Substitutions in a minibinder against a rhodanese-like protein

The target was a rhodanese-like domain-containing protein from Actinomycetes, and the starting design was a helical minibinder of 93 residues. All structures and changes in binding described here came from computation, not measurement.

Target sequence: MGDGVAPEELAAVQAGGALVVDIRPVEQRRREGELPGAVVVDRNVLEWRLDPTSPYRLPGADDAERRVVLVCNEGYGSSLAAHTLQQLGLVNATDLCGGYQAWLAVRG

Starting design: SKARRLIIIRLELIADFFKYNKFPEADDIENLLKAVEENDEIDVDKVREEFDKIVDEVKKEEEGEEEYQDYLEYSKERMRKYLEAYLEEKRNQ

Predicted starting complex, target first:
Amino acid sequence: MGDGVAPEELAAVQAGGALVVDIRPVEQRRREGELPGAVVVDRNVLEWRLDPTSPYRLPGADDAERRVVLVCNEGYGSSLAAHTLQQLGLVNATDLCGGYQAWLAVRG
Amino acid sequence: SKARRLIIIRLELIADFFKYNKFPEADDIENLLKAVEENDEIDVDKVREEFDKIVDEVKKEEEGEEEYQDYLEYSKERMRKYLEAYLEEKRNQ
């Protein structure tokens, strides 16, 4: 339940309906590469943009029970952010284990 | 307590927002957070008054920034909600 999504699983989890959210800064994404299909949200306002009751919510953030997979570069910040989102009511928030770098390593 | 945790989370989130955007009022929020963390019981009226005051100072400084205004109002609404939940928890002890 507190376990993140393994990099090998990400494509299947996304195809199954999870919202994949890349919280990396633009400079890091520009340098390291984009994650295909992910929605980009500045970590600074993440909880606001994912709050289903906010008129400022992201497209697709309507359902507090939708699975959300947070992606940071190496997995540490996204794990903490996912935990915070769970406490705020996004009960299925989780993150990508090892972050973007781990996904890149297995993508080939 | 769940409500107490949510109050602490709200303080942490607004402090991070202030730090990210270079508002020195982050220090005022961090002082309020410390006071809440150091005490077993929350003085709801004091926290509400201090939180609103600090946030309103930032709102006044950034009147032309609509996105900040909307987020700051959201933050005040959530804090009020969590403080009300805290009082409800105390009544049900």
């Amino acid at each position: 339940m507190g376990d993140g999504v393994a990099p090998e699983e990400l494509a299947a989890v996304q195809a199954g309906g999870a919202l994949v959210v890349d919280i990396r800064p633009v400079e890091q994404r520009r340098r390291e590469g984009e994650l295909p299909g992910a929605v980009v949200v500045d970590r600074n306002v993440l909880e606001w943009r994912l709050d289903p009751t906010s008129p400022y919510r992201l497209p697709g953030a309507d359902d507090a029970e939708r699975r959300v997979v947070l992606v940071c570069n190496e997995g540490y910040g996204s794990s903490l952010a996912a935990h915070t989102l769970q406490q705020l009511g996004l009960v299925n928030a989780t993150d990508l284990c090892g972050g973007y770098q781990a996904w890149l390593a297995v993508r080939g | 307590s769940k409500a107490r945790r949510l109050i602490i989370i709200r303080l942490e989130l607004i402090a991070d927002f202030f730090k990210y955007n270079k508002f020195p009022e982050a220090d005022d929020i961090e002082n309020l957070l410390k006071a809440v963390e150091e005490n077993d019981e929350i003085d709801v009226d004091k926290v509400r008054e201090e939180f609103d005051k600090i946030v309103d100072e930032v709102k006044k400084e950034e009147e032309g920034e609509e996105e900040y205004q909307d987020y700051l109002e959201y933050s005040k609404e959530r804090m009020r909600k969590y403080l009300e939940a805290y009082l409800e928890e105390k009544r049900n002890q």

The binder met the target with helices 1 and 4. On helix 1, L6 and I9 lay against target L88, with I9 also reaching target Q87. Binder R10 formed a salt bridge with target E47, and binder L13 rested against the same glutamate. Further along, binder F17 covered the target loop residues N44 and V45, while binder Y20 leaned on N44 and hydrogen-bonded to target D42.

On helix 4, binder E67, D70, Y71 and Y74 gathered around target W48. D70 also met target Y56 and hydrogen-bonded to it, and Y71 lay against target V45 and E47, with a hydrogen bond to the latter. Target D51 took a hydrogen bond from binder Y74 and a salt bridge from binder R78, which also hydrogen-bonded to target T53. Each variant was made from, and compared with, the working design, meaning the best one up to that point.

1. The grip of the variant with E to F at position 67, Y to R at position 71 and R to I at position 78 was predicted to loosen greatly. Binder F67 kept the contact with target W48 and added V45. Binder R71 formed a salt bridge with target E47 and still met W48, but lacked the tyrosine's contact with V45. Binder I78, which has no polar group, gave up the bonds to target D51 and T53. The new contacts apparently did not repay the losses, though no single substitution could be blamed. The starting design remained the working design.

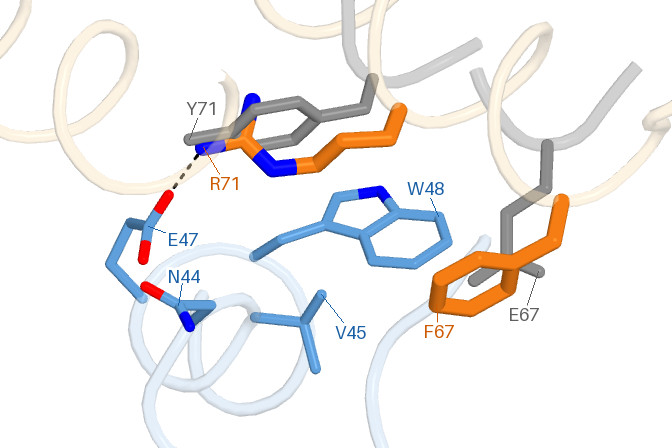
Y to R at position 71 and E to F at position 67 near target N44, V45, E47 and W48, with old side chains in gray, new ones in orange and target residues in blue. These views use one predicted model apiece and draw its polar contacts as dashes; a bond that most other predictions lack is treated as absent in the text.

2. If R to L was made at position 10, the binder was expected to bind much worse. The arginine had paired with target E47, whereas the shorter, uncharged leucine made no lasting contact. Helix 4 changed too: binder R78 switched its salt bridge from target D51 to E47, binder Y74 no longer rested against D51, and binder D70 lost target W48. This suggested that R10 both balanced the charge of E47 and helped keep the neighbouring contacts in place. The arginine was retained.

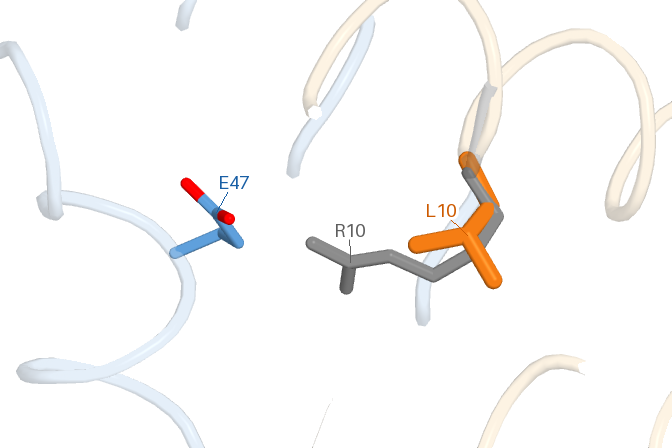
R to L at position 10, shown with target E47.

3. Assuming the binder acquired Y to M at position 71, R to K at position 78 and Y to I at position 82, the complex was predicted to be far less stable. The variant could not be placed reliably on the target, so its contacts were unknown. Methionine lacked the ring and hydroxyl that binder Y71 had presented to target V45, E47 and W48. Lysine kept the charge at position 78, and binder Y82, also on helix 4, had only grazed target L88. All three substitutions were dropped.

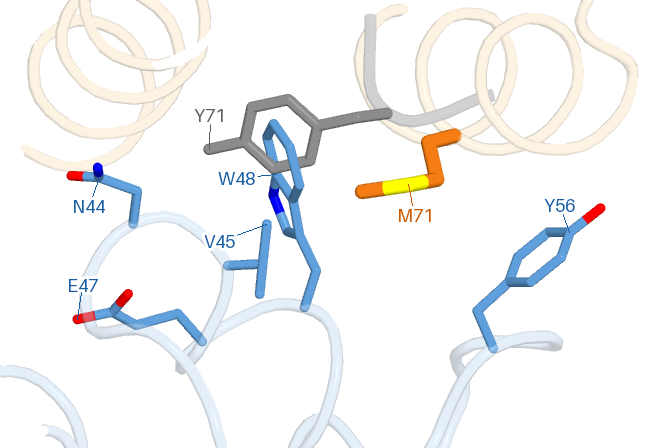
Y to M at position 71, shown with target N44, V45, E47, W48 and Y56.

4. L to I at position 13, Y to E at position 20 and Y to H at position 74 rendered the binder much less potent at binding the target in the prediction. Binder I13 still met target E47, although binder Y71 no longer lay against that residue. Binder E20 stayed beside target N44 but lost the hydrogen bond to D42, as might be expected of a carboxylate facing another carboxylate. The smaller binder H74 kept target W48 but lost D51. Either missing tyrosine could have contributed, and the working design was unchanged.

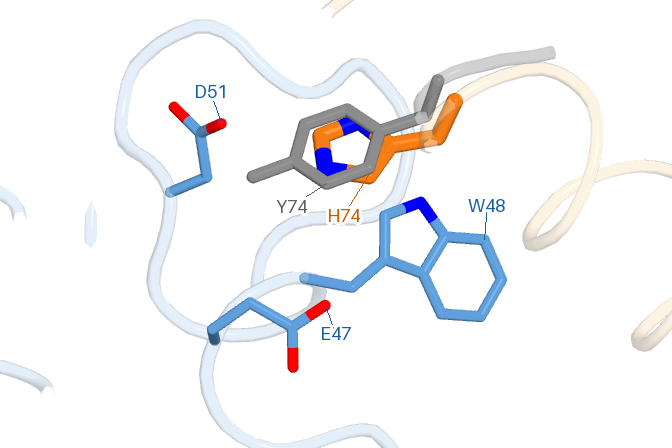
Y to H at position 74, shown with target E47, W48 and D51.

5. The modelled grip of the variant with I to V at position 9, F to A at position 17 and Y to E at position 20 loosened sharply. On the target, the smaller V9 of the binder kept L88 but lost Q87, and its A17 kept N44 but lost V45. Binder E20 traded target D42 for a salt bridge with R43 and a hydrogen bond to N44. Binder D70 also lost its hydrogen bond to target Y56, and binder Y71 no longer rested against target E47. New polar bonds seemed a poor exchange for the nonpolar surface removed, and the variant was set aside.

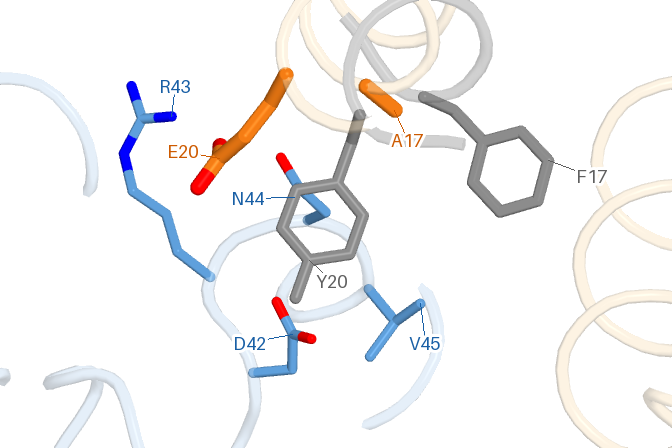
Y to E at position 20 and F to A at position 17, shown with target D42, R43, N44 and V45.

6. If D to A was made at position 70, the binder was predicted to bind better. Alanine still sat against target W48 and Y56, and gave up only the hydrogen bond to Y56. Shielding a carboxylate from water between aromatic rings is costly, and that bond may not have covered the cost. Alanine also favors a helix more than aspartate does. This variant became the working design.

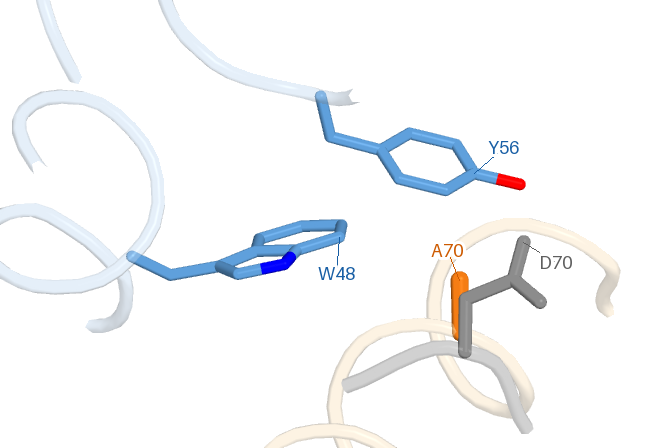
D to A at position 70, shown with target W48 and Y56.

7. Assuming the binder acquired A to W at position 70, the computed complex was less stable. Tryptophan met the same target residues as alanine, W48 and Y56, so the contacts alone did not explain the decline. The bulky ring may have fitted the space poorly. Together with the aspartate result, this pointed to a preference for a side chain that was both small and nonpolar. A70 stayed.

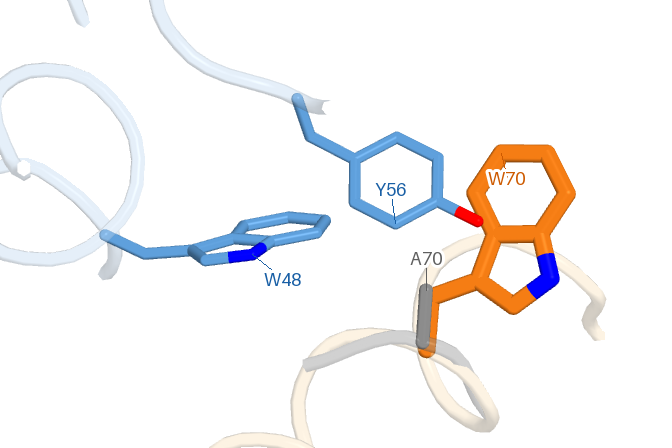
A to W at position 70, shown with target W48 and Y56.

8. R to K at position 4, D to N at position 16 and E to F at position 66 left the binder's predicted potency about the same. Binder position 4 stayed clear of the target, binder N16 just brushed target N44, and binder F66 settled against target Y56, which the glutamate had hardly reached. Meanwhile binder Y20 lost its contact with target D42, and a hydrogen bond that binder N21 made to target N44 in the working design disappeared. These changes may have been minor or may have cancelled out. None was carried forward.

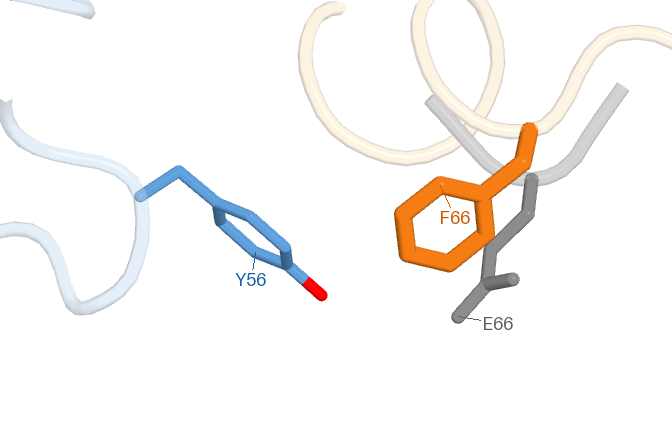
E to F at position 66, shown with target Y56.

9. The grip of the variant with R to L at position 5, Y to F at position 71 and R to W at position 78 was computed to loosen severely. No dependable bound arrangement emerged. In the working design, binder R5 had lain against target Q87, while the Y71 hydroxyl and the R78 charge had served target E47 and D51. Phenylalanine and tryptophan could not offer those acids the same interactions, but the effect of each substitution could not be separated. The variant was discarded.

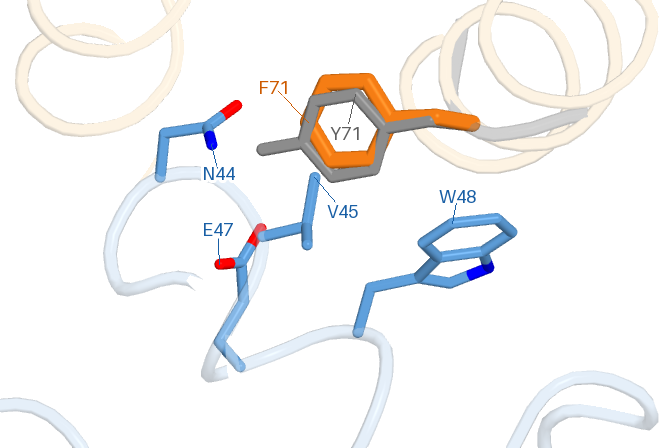
Y to F at position 71 near target N44, V45, E47 and W48, with the variant laid onto the earlier design's pose.

10. If I to T was made at position 14, the binder was expected to bind far worse. Binder I14 had made no persistent contact with the target, yet the variant had no trustworthy position on it. Interface contacts did not account for this. One possibility was that I14 supported helix 1 within the binder's own fold, a role for which the smaller, polar threonine is less suited. I14 was kept.

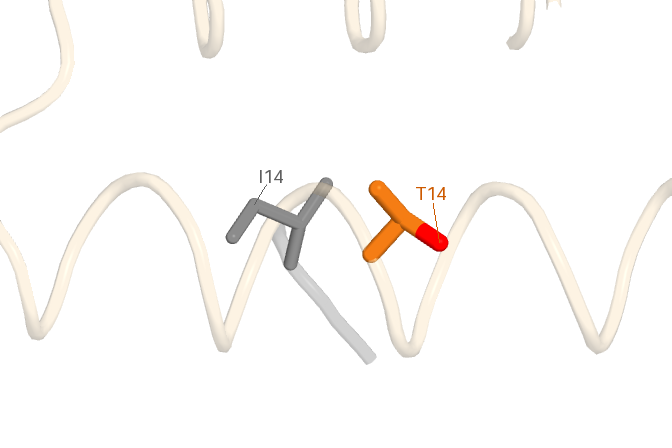
I to T at position 14, with no target residue close enough to be drawn.

11. Assuming the binder acquired R to A at position 10, E to A at position 67 and Y to R at position 71, the modelled complex was much less stable. Binder A10 no longer reached target E47, and binder A67 only skimmed target W48. Binder R71 took over the salt bridge to E47 and met W48, but lost V45. The hydrogen bonds from binder N21 to target N44 and from binder R78 to target T53 also went. Supplying the positive charge from helix 4 evidently did not rescue this combination, and it was not adopted.

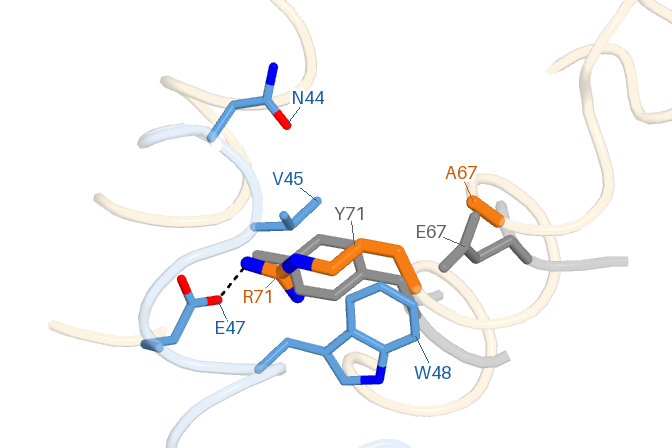
Y to R at position 71 and E to A at position 67, shown with target N44, V45, E47 and W48.

12. I to E at position 9, A to N at position 70 and Y to W at position 71 rendered the binder far less potent by prediction. Where this variant sat on the target was uncertain. It put a charge at a position that had faced target L88, a polar group at one that had faced target W48 and Y56, and a larger ring in place of binder Y71. Any of these could have disturbed the fit. The working design stood.

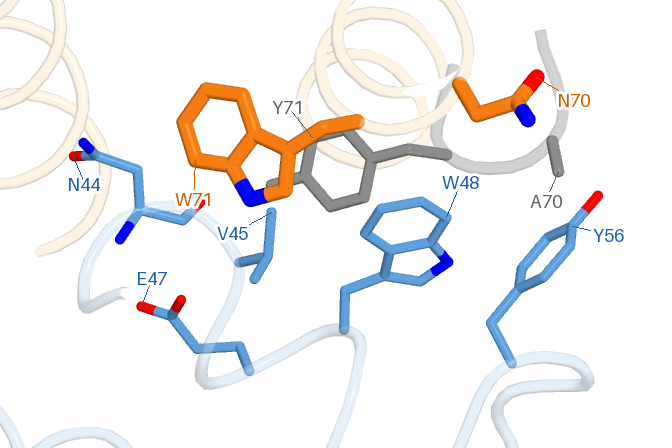
Y to W at position 71 and A to N at position 70, shown with target N44, V45, E47, W48 and Y56.

13. The predicted grip of the variant with R to K at position 78 neither tightened nor loosened appreciably. Lysine kept the salt bridge with target D51 and lost the hydrogen bond to target T53, which therefore appeared dispensable. The result also made this substitution an unlikely sole cause of the decline in variant 3. R78 remained in the working design.

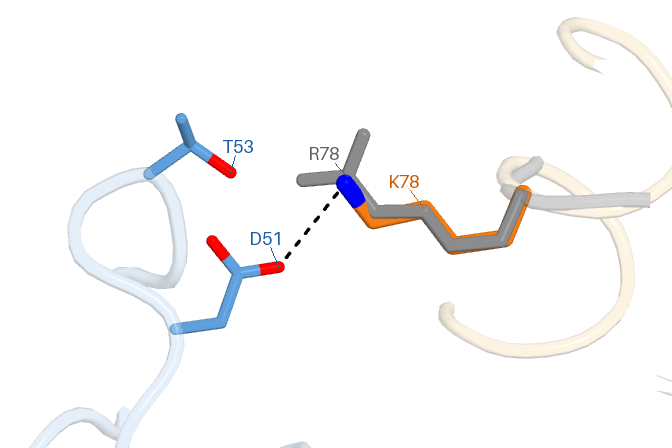
R to K at position 78, shown with target D51 and T53.

14. If E to R was made at position 77, the binder was expected to bind about equally well. Neither side chain engaged the target in any lasting way. The adjacent binder R78, however, lost its bonds to both target D51 and T53. That this had little net effect suggested that even the salt bridge at position 78 was a secondary contact. The substitution was not kept.

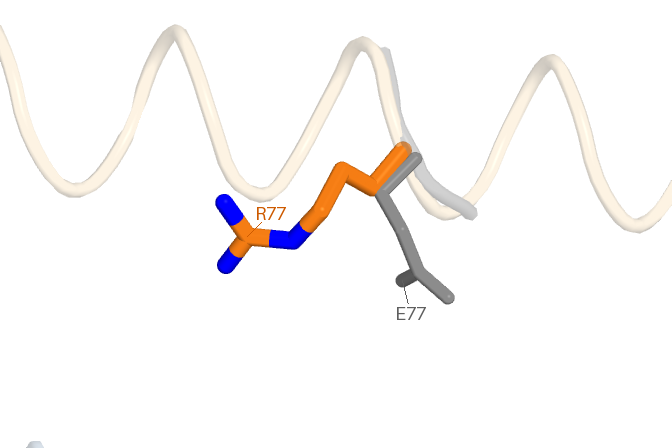
E to R at position 77, with no target residue close enough to be drawn.

15. Assuming the binder acquired Y to L at position 71, the complex was predicted to be far less stable. Leucine still lay against target V45 and W48, but lost all contact with E47, including the hydrogen bond. Because this substitution was made alone, it indicated that nonpolar contact from leucine could not replace the tyrosine. The likely reason was that tyrosine served both parts of the site, with a flat ring for the nonpolar surface and a hydroxyl for the acid. Y71 was retained.

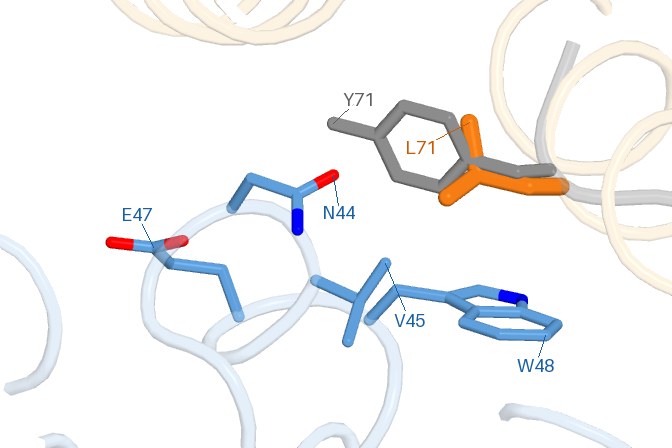
Y to L at position 71, shown with target N44, V45, E47 and W48.

16. Y to L at position 20 rendered the binder less potent at binding the modelled target. In the working design the tyrosine had rested against target D42 and N44. Leucine reached only N44, and binder N21 lost its hydrogen bond to that residue. Similar losses had been tolerated in variant 8, so they were probably not the whole explanation, and the broad ring may simply have covered this loop better. Y20 stayed.

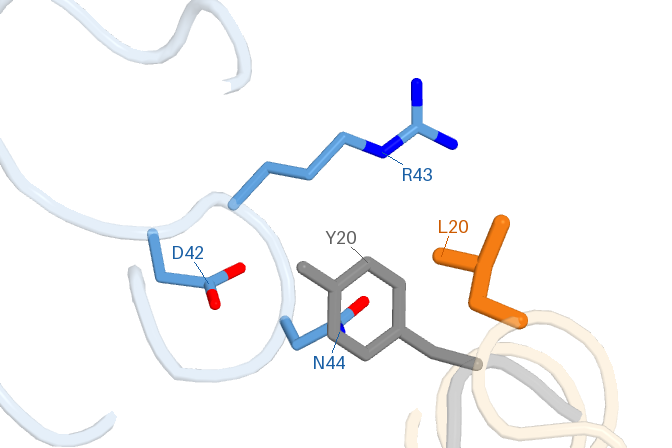
Y to L at position 20, shown with target D42, R43 and N44.

17. The grip of the variant with F to Y at position 17, E to Q at position 25 and R to K at position 78 was predicted to tighten. Binder Y17 covered target N44 and V45 as phenylalanine had, with no new hydrogen bond. Binder Q25, on helix 2, stayed off the target, and binder K78 kept the salt bridge to target D51 while losing T53. The contacts did not explain the gain. Since the lysine alone had been about neutral, the benefit may have come from Y17, Q25 or the combination. All three substitutions were carried forward.

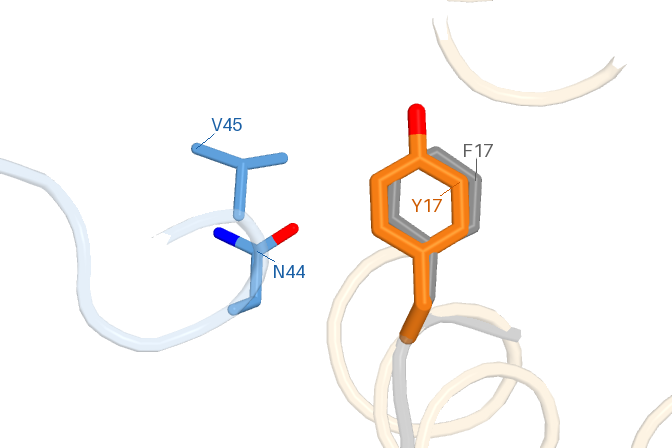
F to Y at position 17, shown with target N44 and V45.

Variant 17 was the best design overall. It differed from the start by F to Y at position 17, E to Q at position 25, D to A at position 70 and R to K at position 78. Its predicted binding was far better than that of the starting design, and its interface was modelled with confidence.

Final design: SKARRLIIIRLELIADYFKYNKFPQADDIENLLKAVEENDEIDVDKVREEFDKIVDEVKKEEEGEEEYQAYLEYSKEKMRKYLEAYLEEKRNQ

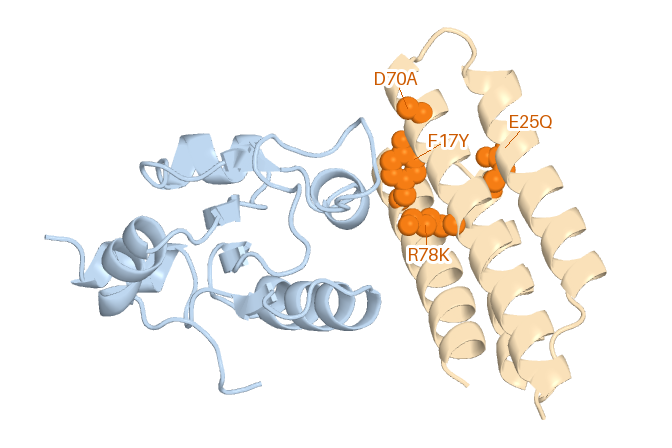
The whole final complex, with the target in pale blue, the binder in pale orange and the side chains that differ from the start as orange spheres.

For this target, the predictions favored a binder that satisfied E47 while covering the nonpolar surface of V45, W48 and Y56. The clearest preferences on the binder were arginine at position 10, for the salt bridge to target E47, and tyrosine at position 71, for its ring and its hydrogen bond to the same acid. Position 70 did best with small, nonpolar alanine, and position 20 did better with tyrosine than leucine beside target D42 and N44. The best design also kept I9 against target Q87 and L88, an aromatic ring at position 17 over target N44 and V45, and Y74 against target W48 and D51, although these positions were changed only in combinations. Position 78 accepted either arginine or lysine near target D51.

The predictions argued against removing the charge at binder position 10, replacing Y71, putting an acid or a bulky ring at position 70, or trading I14 for threonine despite its lack of target contact. They also gave no support to sacrificing an interface tyrosine for a new salt bridge, since every variant that did so was predicted to bind far worse.